# Fitting a helical minibinder to a DUF1871 family protein

The site on this target, a DUF1871 family protein from Bacteroidota, posed a problem of mixed chemistry. Its helices and loops placed greasy side chains beside charged ones and exposed backbone groups, so a binder had to cover nonpolar surface while compensating any polar group it cut off from water. All structures and effects on binding described here were computed predictions, not measurements.

Target sequence: MNNKELWKEVDRILWEEWDPIGVNDYGGPDDEYRSYVPSIVKLIQENADEMKIRKQLHQHANVNMGLSSSLDSHAKTSEKLNKLKTVYNTM

Starting binder, 86 residues: SREELNEGVLDLLYYARELRRERARGVRISRREAEELMREADRILEELRRVIAENARDEEERRKYEELANKYAEMARNLIRQMIRQ

Here is the predicted structure of the unmutated complex.
């Protein structure tokens, strides 16, 4: 998996599987979370642990989007993003 | 209709997105300005609740859209609070 493929997969996961606002099924813009992709890609490239990825998602949700989410609510997404490290050629 | 439900939810979402954009630009507001924005968010929420009551097909759909409406209104309120001048 190269950098372009990593970017596309992170973008897909944030939109299709994370979607903390819940707009995916209602015709919302598919670029809603695209601005967060660079920071997540960087964490994966740096081999950051799963908790670092989870905390970044939590900060995006609560600070950037204004949600009142728990850290644990992002666990499924952060675990999936963490697995990309095993297919990305920087480990 | 389903389209009316989705349009109502997106109206409140886009209001919150505009607040997010203004916050990112460093916009700060007075408590009076915050109260005005809160009242605007409340008006949009009340209209959305009316659209949900008139258009949801069943209890499950009504509950789902009301949960979204409450979430989006709270997003807007949180963003407004973050913008209040200290």
């Amino acid at each position: 998996m190269n950098n372009k493929e990593l970017w596309k997969e992170v973008d897909r996961i944030l939109w299709e599987e994370w979607d903390p606002i819940g707009v995916n099924d209602y015709g919302g813009p598919d670029d809603e979370y695209r601005s967060y992709v660079p920071s997540i890609v960087k964490l994966i490239q740096e081999n950051a642990d799963e908790m670092k990825i989870r905390k970044q998602l939590h900060q995006h949700a609560n600070v950037n989007m204004g949600l009142s989410s728990s850290l644990d609510s992002h666990a499924k997404t952060s675990e999936k993003l963490n697995k990309l490290k095993t297919v990305y050629n920087t480990m | 209709s389903r389209e009316e439900l989705n349009e109502g939810v997106l109206d409140l979402l886009y209001y919150a997105r505009e607040l997010r954009r203004e916050r990112a630009r460093g916009v700060r507001i007075s408590r009076r300005e915050a109260e005005e924005l809160m009242r605007e968010a409340d008006r949009i929420l009340e209209e959305l609740r009316r659209v949900i009551a008139e258009n949801a097909r069943d209890e499950e759909e009504r509950r789902k859209y009301e949960e979204l409406a409450n979430k989006y209104a709270e997003m807007a309120r949180n963003l407004i609070r973050q913008m209040i001048r200290q």

The binder met the target with its first and third helices. In each round a script changed the best binder so far, called the reference, and the variant was compared with it.

## Round 1: R20E+L79M

Binder R20, on helix 1, formed a salt bridge with target E32 and lay against N64, while binder L79, on helix 3, covered target M65 and G66. The double change ranked lower, and the starting design remained the reference. The variant could not be placed reliably on the target. A glutamate near target E32 may have been repelled, but the two changes were not separated.

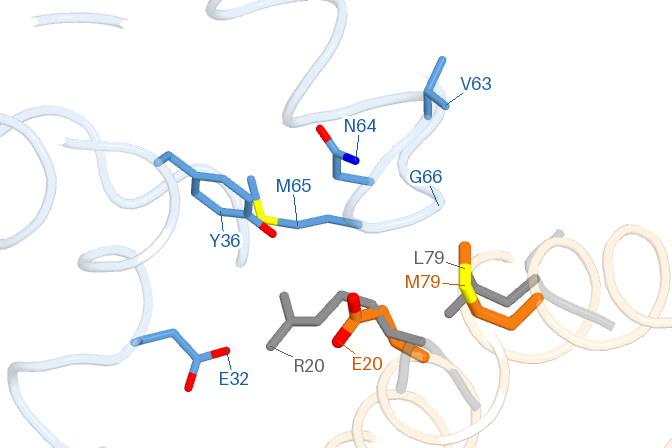
R20E+L79M near target E32, N64, M65 and G66, with old side chains in gray, new ones in orange and target residues in blue. The close-ups each come from a single predicted structure, whose polar contacts are dashed; the discussion ignores those that don't recur across predictions.

## Round 2: R20M

Here binder R20, the partner of target E32 and N64, became methionine with nothing else altered. The result was expected to be a far stronger binder and became the reference.

M20 settled against target M65. Elsewhere, binder M75 also reached M65, binder R23 met target V63, and target Y26 exchanged binder K64 and Y65 for V9. A flexible, uncharged side chain probably suited this partly greasy spot, where an arginine's salt bridge may not have repaid the cost of shedding water.

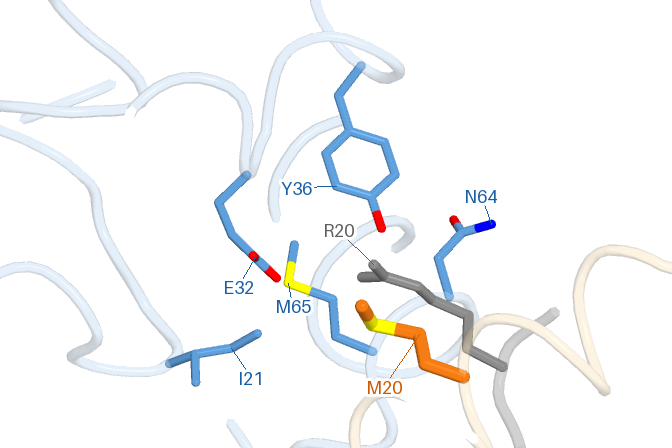
R20M with target I21, E32, Y36, N64 and M65.

## Round 3: Q82R

Binder Q82, near the end of helix 3, hydrogen-bonded to the backbone of target V63. With arginine there, the design ranked lower and was set aside. R82 bonded to the backbones of target N62 and V63, and new contacts appeared elsewhere, including a salt bridge from binder R17 to target D31. However, binder K71 and Y72 lost their hydrogen bonds to the target I21 backbone, which may have outweighed the gains.

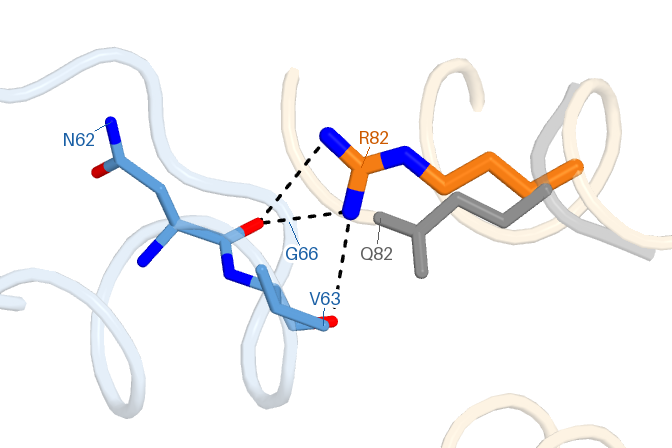
Q82R beside target N62, V63 and G66.

## Round 4: L10S

On helix 1, binder L10 rested against target Y26. The serine variant was expected to be a weaker binder and was dropped. S10 made no lasting contact, and Y26 lost binder N6 while picking up binder K64 and Y65. The hydrogen bonds to the target I21 backbone disappeared again. Serine was presumably too small and polar to cover the aromatic ring as leucine had.

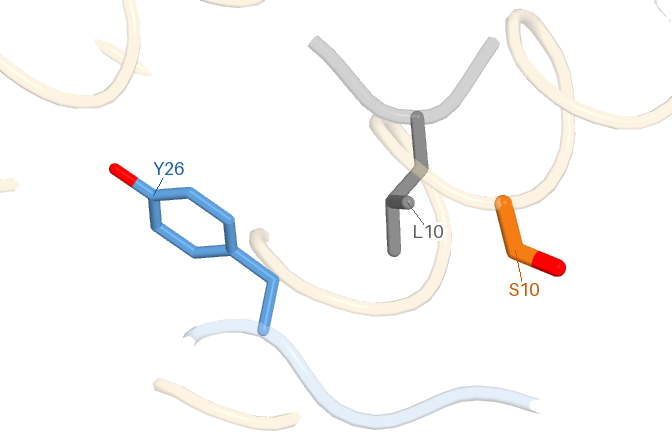
L10S next to target Y26.

## Round 5: R23W+E74D

Binder R23, on helix 1, touched target V63 and hydrogen-bonded to its backbone, while binder E74, on helix 3, only grazed target G66 and S68. The pair ranked higher and joined R20M in the reference.

W23 kept the backbone bond and lay against target N64, D74 just brushed G66, and binder M20 now also reached target I21. Tryptophan offers a hydrogen-bond donor on a broad, uncharged ring, which could explain the gain, though neither change was tested alone.

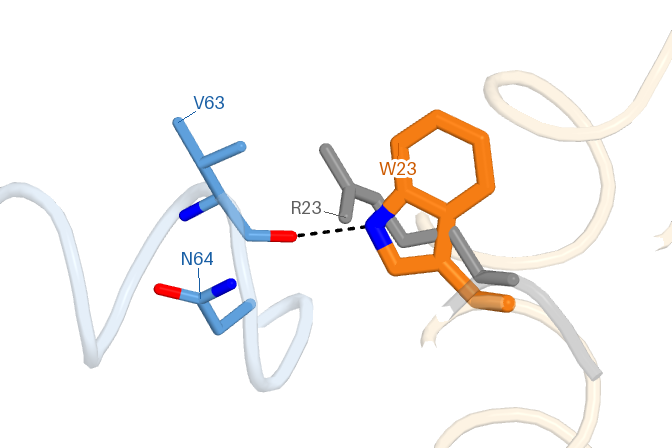
R23W with target V63 and N64.

## Round 6: L68I

Binder L68, on helix 3, made only glancing contact with target Y26. Its isomer isoleucine ranked lower, so leucine stayed. I68 and binder Y65 both engaged Y26, but binder W23 lost target N64 and binder M75 lost target M65. Tightening one end of the interface seemed to have loosened the other.

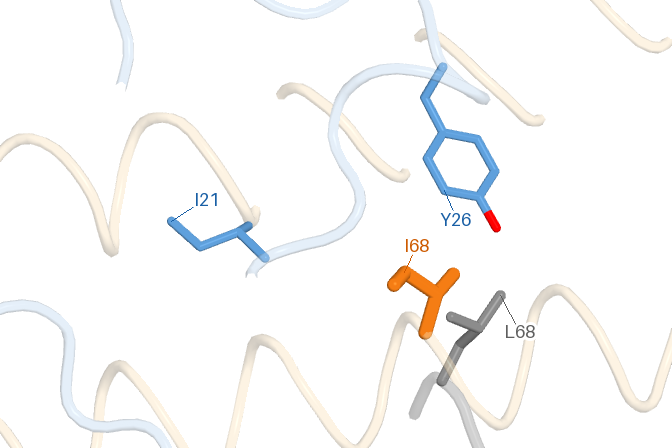
L68I near target I21 and Y26.

## Round 7: N78H

Binder N78, on helix 3, sat against target G66, hydrogen-bonding to its backbone and to target S68. Histidine was expected to make a much weaker binder and was not kept. No dependable bound arrangement emerged. The bulkier ring probably could not reproduce the geometry with which the small amide met this loop.

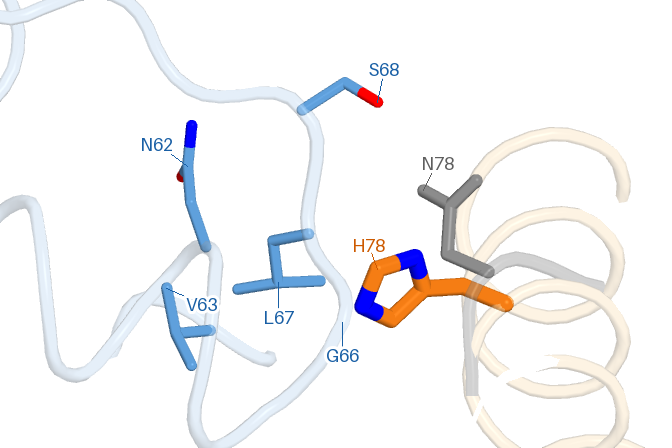
N78H among target N62, V63, G66, L67 and S68.

## Round 8: K71I

From helix 3, binder K71 hydrogen-bonded to the backbones of target P20 and I21 and leaned on I21. The isoleucine variant ranked far lower than the reference, and its position on the target was uncertain. Isoleucine supplies hydrocarbon but no side-chain donor, so it likely left the loop's carbonyls without a partner.

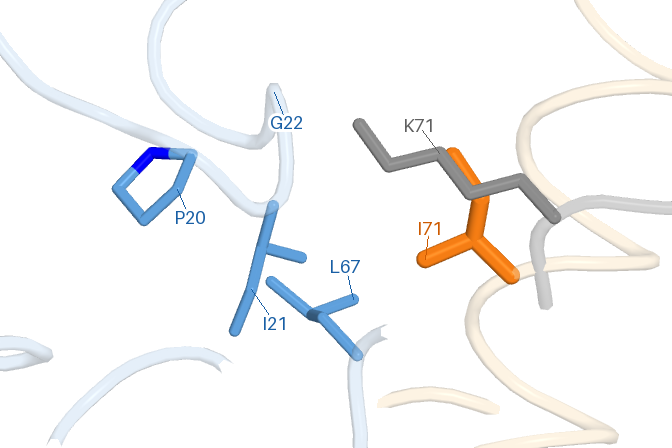
K71I with target P20, I21, G22 and L67.

## Round 9: M75G+R77E

Both changes fell on helix 3, where binder M75 nestled among target I21, M65, G66 and L67 and binder R77 had no persistent partner on the target. This design ranked far lower and was discarded. It gave no trustworthy model of the complex. Glycine would both remove a central side chain and destabilize the helix, although the charge reversal at position 77 could have contributed.

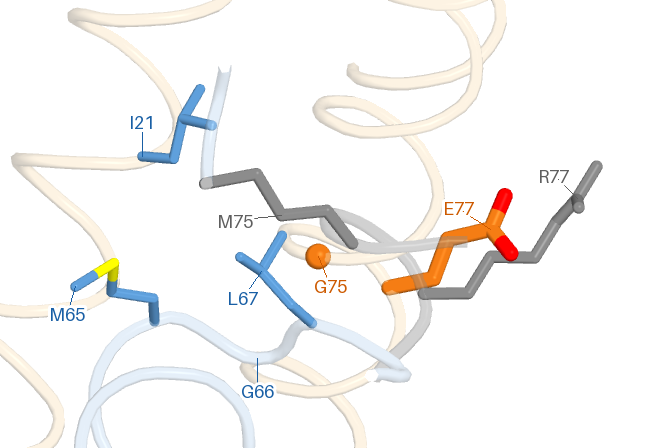
M75G+R77E with target I21, M65, G66 and L67.

## Round 10: M20I+L68I

Binder M20 spanned target I21 and M65, while binder L68 skimmed target Y26. With isoleucine at both positions, a much weaker binder was expected, and the reference held. The binding mode was left unresolved. L68I alone had cost less, suggesting that M20I added to the damage, perhaps because a side chain branched near the backbone lacks methionine's reach and flexibility.

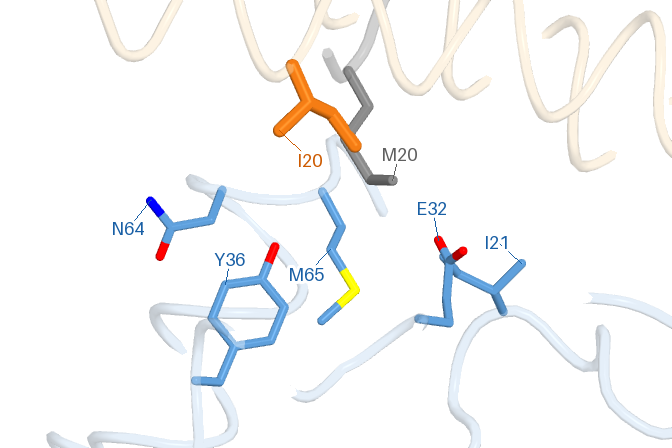
The M20I change amid target I21, E32, Y36, N64 and M65.

## Round 11: L79Y

Binder L79, which lay over target M65 and G66, became tyrosine. The design ranked far lower and was not carried forward. It could not be positioned with any certainty, but a large ring with a polar tip was plausibly too much for a space so close to the target's backbone.

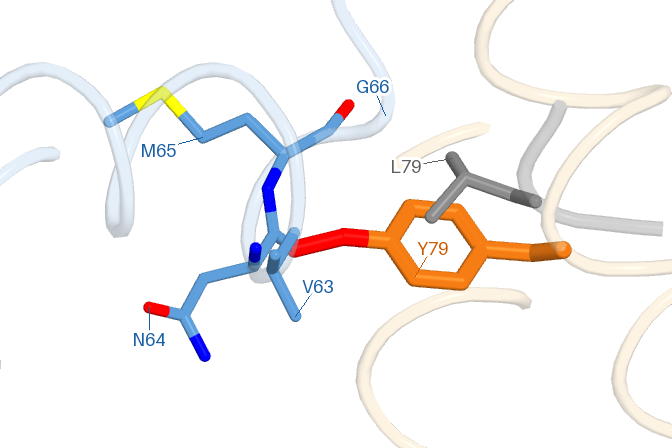
L79Y beside target V63, N64, M65 and G66.

## Round 12: M75V

Valine replaced binder M75, which touched target I21 as well as M65, G66 and L67. The variant was expected to be a far weaker binder, so methionine stayed. V75 retained only L67, and gains elsewhere, including a hydrogen bond from binder Y72 to the target G22 backbone, did not compensate. Valine was apparently too short to bridge the two target segments.

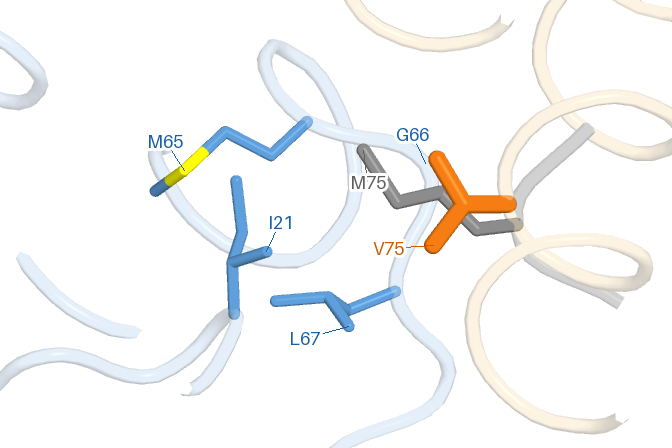
M75V among target I21, M65, G66 and L67.

## Round 13: K71Y

Binder K71, the donor to the target P20 and I21 backbones, was changed to tyrosine. This ranked far lower than the reference and yielded no convincing complex. Tyrosine can donate a hydrogen bond, so taken with K71I, the result suggested a need for lysine's particular combination of a flexible stem and a charged tip.

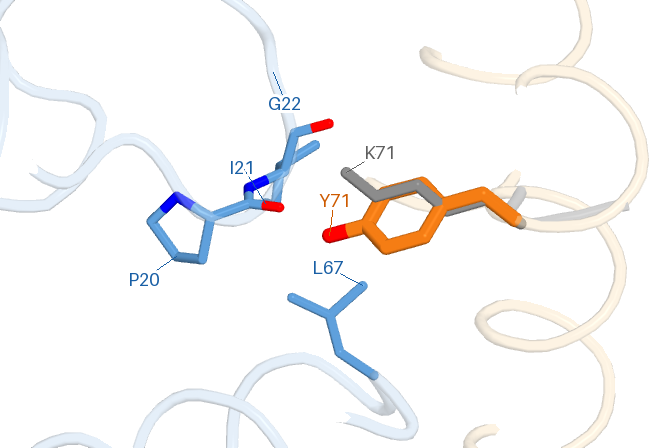
K71Y, laid onto the reference's pose, with target P20, I21, G22 and L67.

## Round 14: M20I+M75G

Binder M20 and M75 both contacted target I21 and M65, with M75 extending to G66 and L67. Replacing them together ranked far lower, leaving the reference unchanged. There was no reliable structure to inspect. The nonpolar center of the interface was probably hollowed out, but the loss could not be divided between the changes.

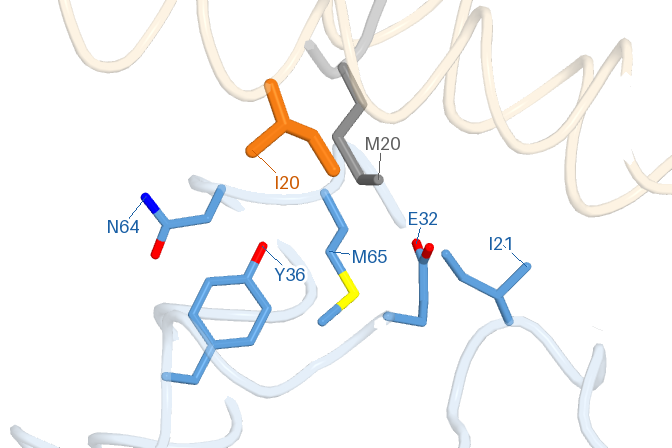
The M20I change with target I21, E32, Y36, N64 and M65.

## Round 15: L79I

Binder L79, against target M65 and G66, became isoleucine, which has the same size but different branching. A much weaker binder was expected, and leucine was retained. I79 touched the same residues, so the contacts did not explain the result. A subtly poorer fit or isoleucine's lower helix propensity may have been responsible.

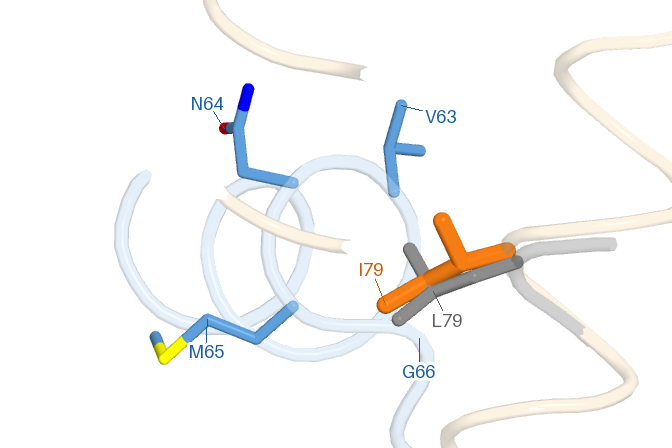
L79I near target V63, N64, M65 and G66.

## Round 16: M75A

Binder M75 was trimmed to alanine in its niche among target I21, M65, G66 and L67. The design ranked far lower and was set aside. A75 lost I21 and only brushed the others, although binder L68 closed on target Y26 and binder K71 on target L67. Because alanine favors helices, this pointed to missing side-chain bulk as the likely problem, consistent with valine and glycine.

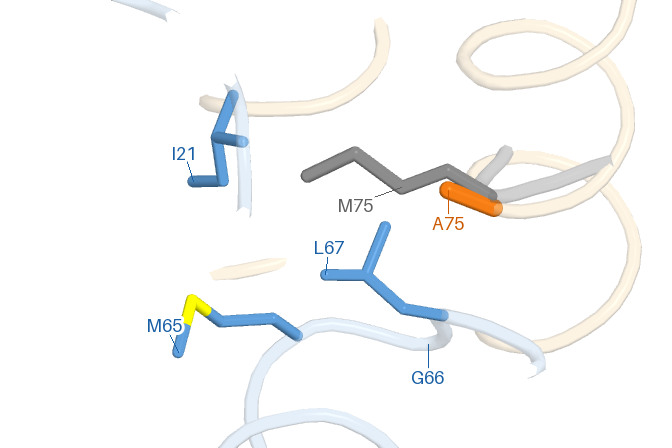
M75A with target I21, M65, G66 and L67.

## Round 17: M20E

Glutamate replaced binder M20, which had rested on target I21 and M65. The variant was expected to be a far weaker binder and was not adopted. Its placement was unreliable. A carboxylate would probably be poorly solvated beside those nonpolar residues and repelled by target E32, in keeping with round 1.

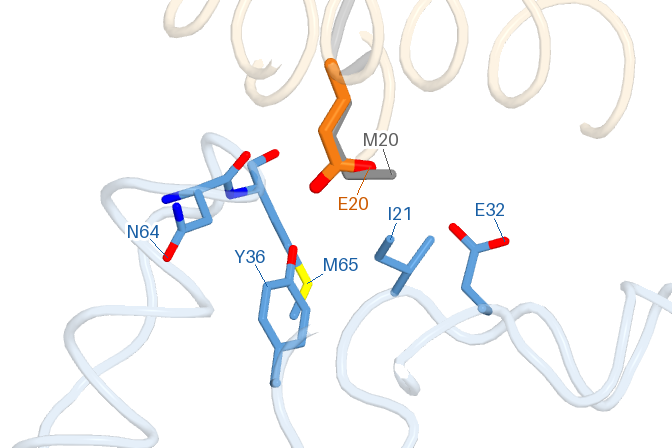
M20E, laid onto the reference's pose, with target I21, E32, Y36, N64 and M65.

## The resulting design

The best design was the reference established in round 5, carrying R20M+R23W+E74D. It ranked far higher than the start, and its interface was predicted with confidence.

Final sequence: SREELNEGVLDLLYYARELMREWARGVRISRREAEELMREADRILEELRRVIAENARDEEERRKYEELANKYADMARNLIRQMIRQ

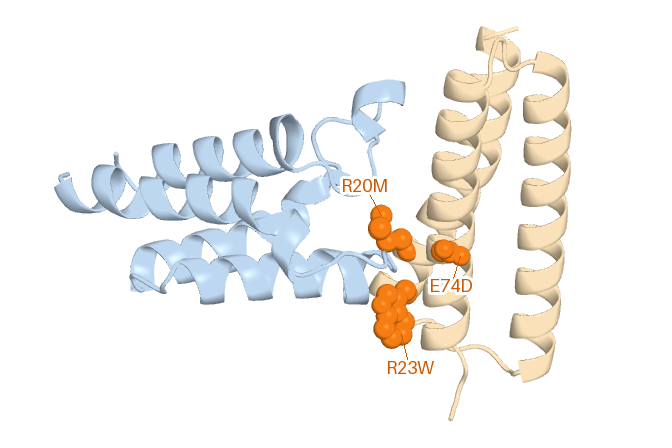
The whole final complex, with the target in pale blue, the binder in pale orange and side chains that differ from the start as orange spheres.

## What this target wants from a binder

The predictions favored long, flexible, nonpolar side chains over target I21 and M65, supplied by methionines at binder positions 20 and 75, with leucine at 79 covering target M65 and G66. Around that center they favored well-placed hydrogen bonds to the target's backbone, notably from binder K71 to P20 and I21, and from binder N78 to G66. Binder Y72 also bonded to the target I21 backbone, and binder Q82 and W23 to that of V63, though tryptophan's benefit was seen only alongside E74D.

Along helix 1, binder N6, V9 and L10 covered target Y26, with leucine preferred to serine at 10. Binder L13 met target V23 and binder R17 paired with target E32, but neither was varied.

On the binder, the predictions disfavored charge at 20, short side chains at 75, isoleucine at 68, 71, 79 and probably 20, rings at 71, 78 and 79, and arginine at 82. Extra contacts at the rim did not help when they came with losses around target I21 and M65.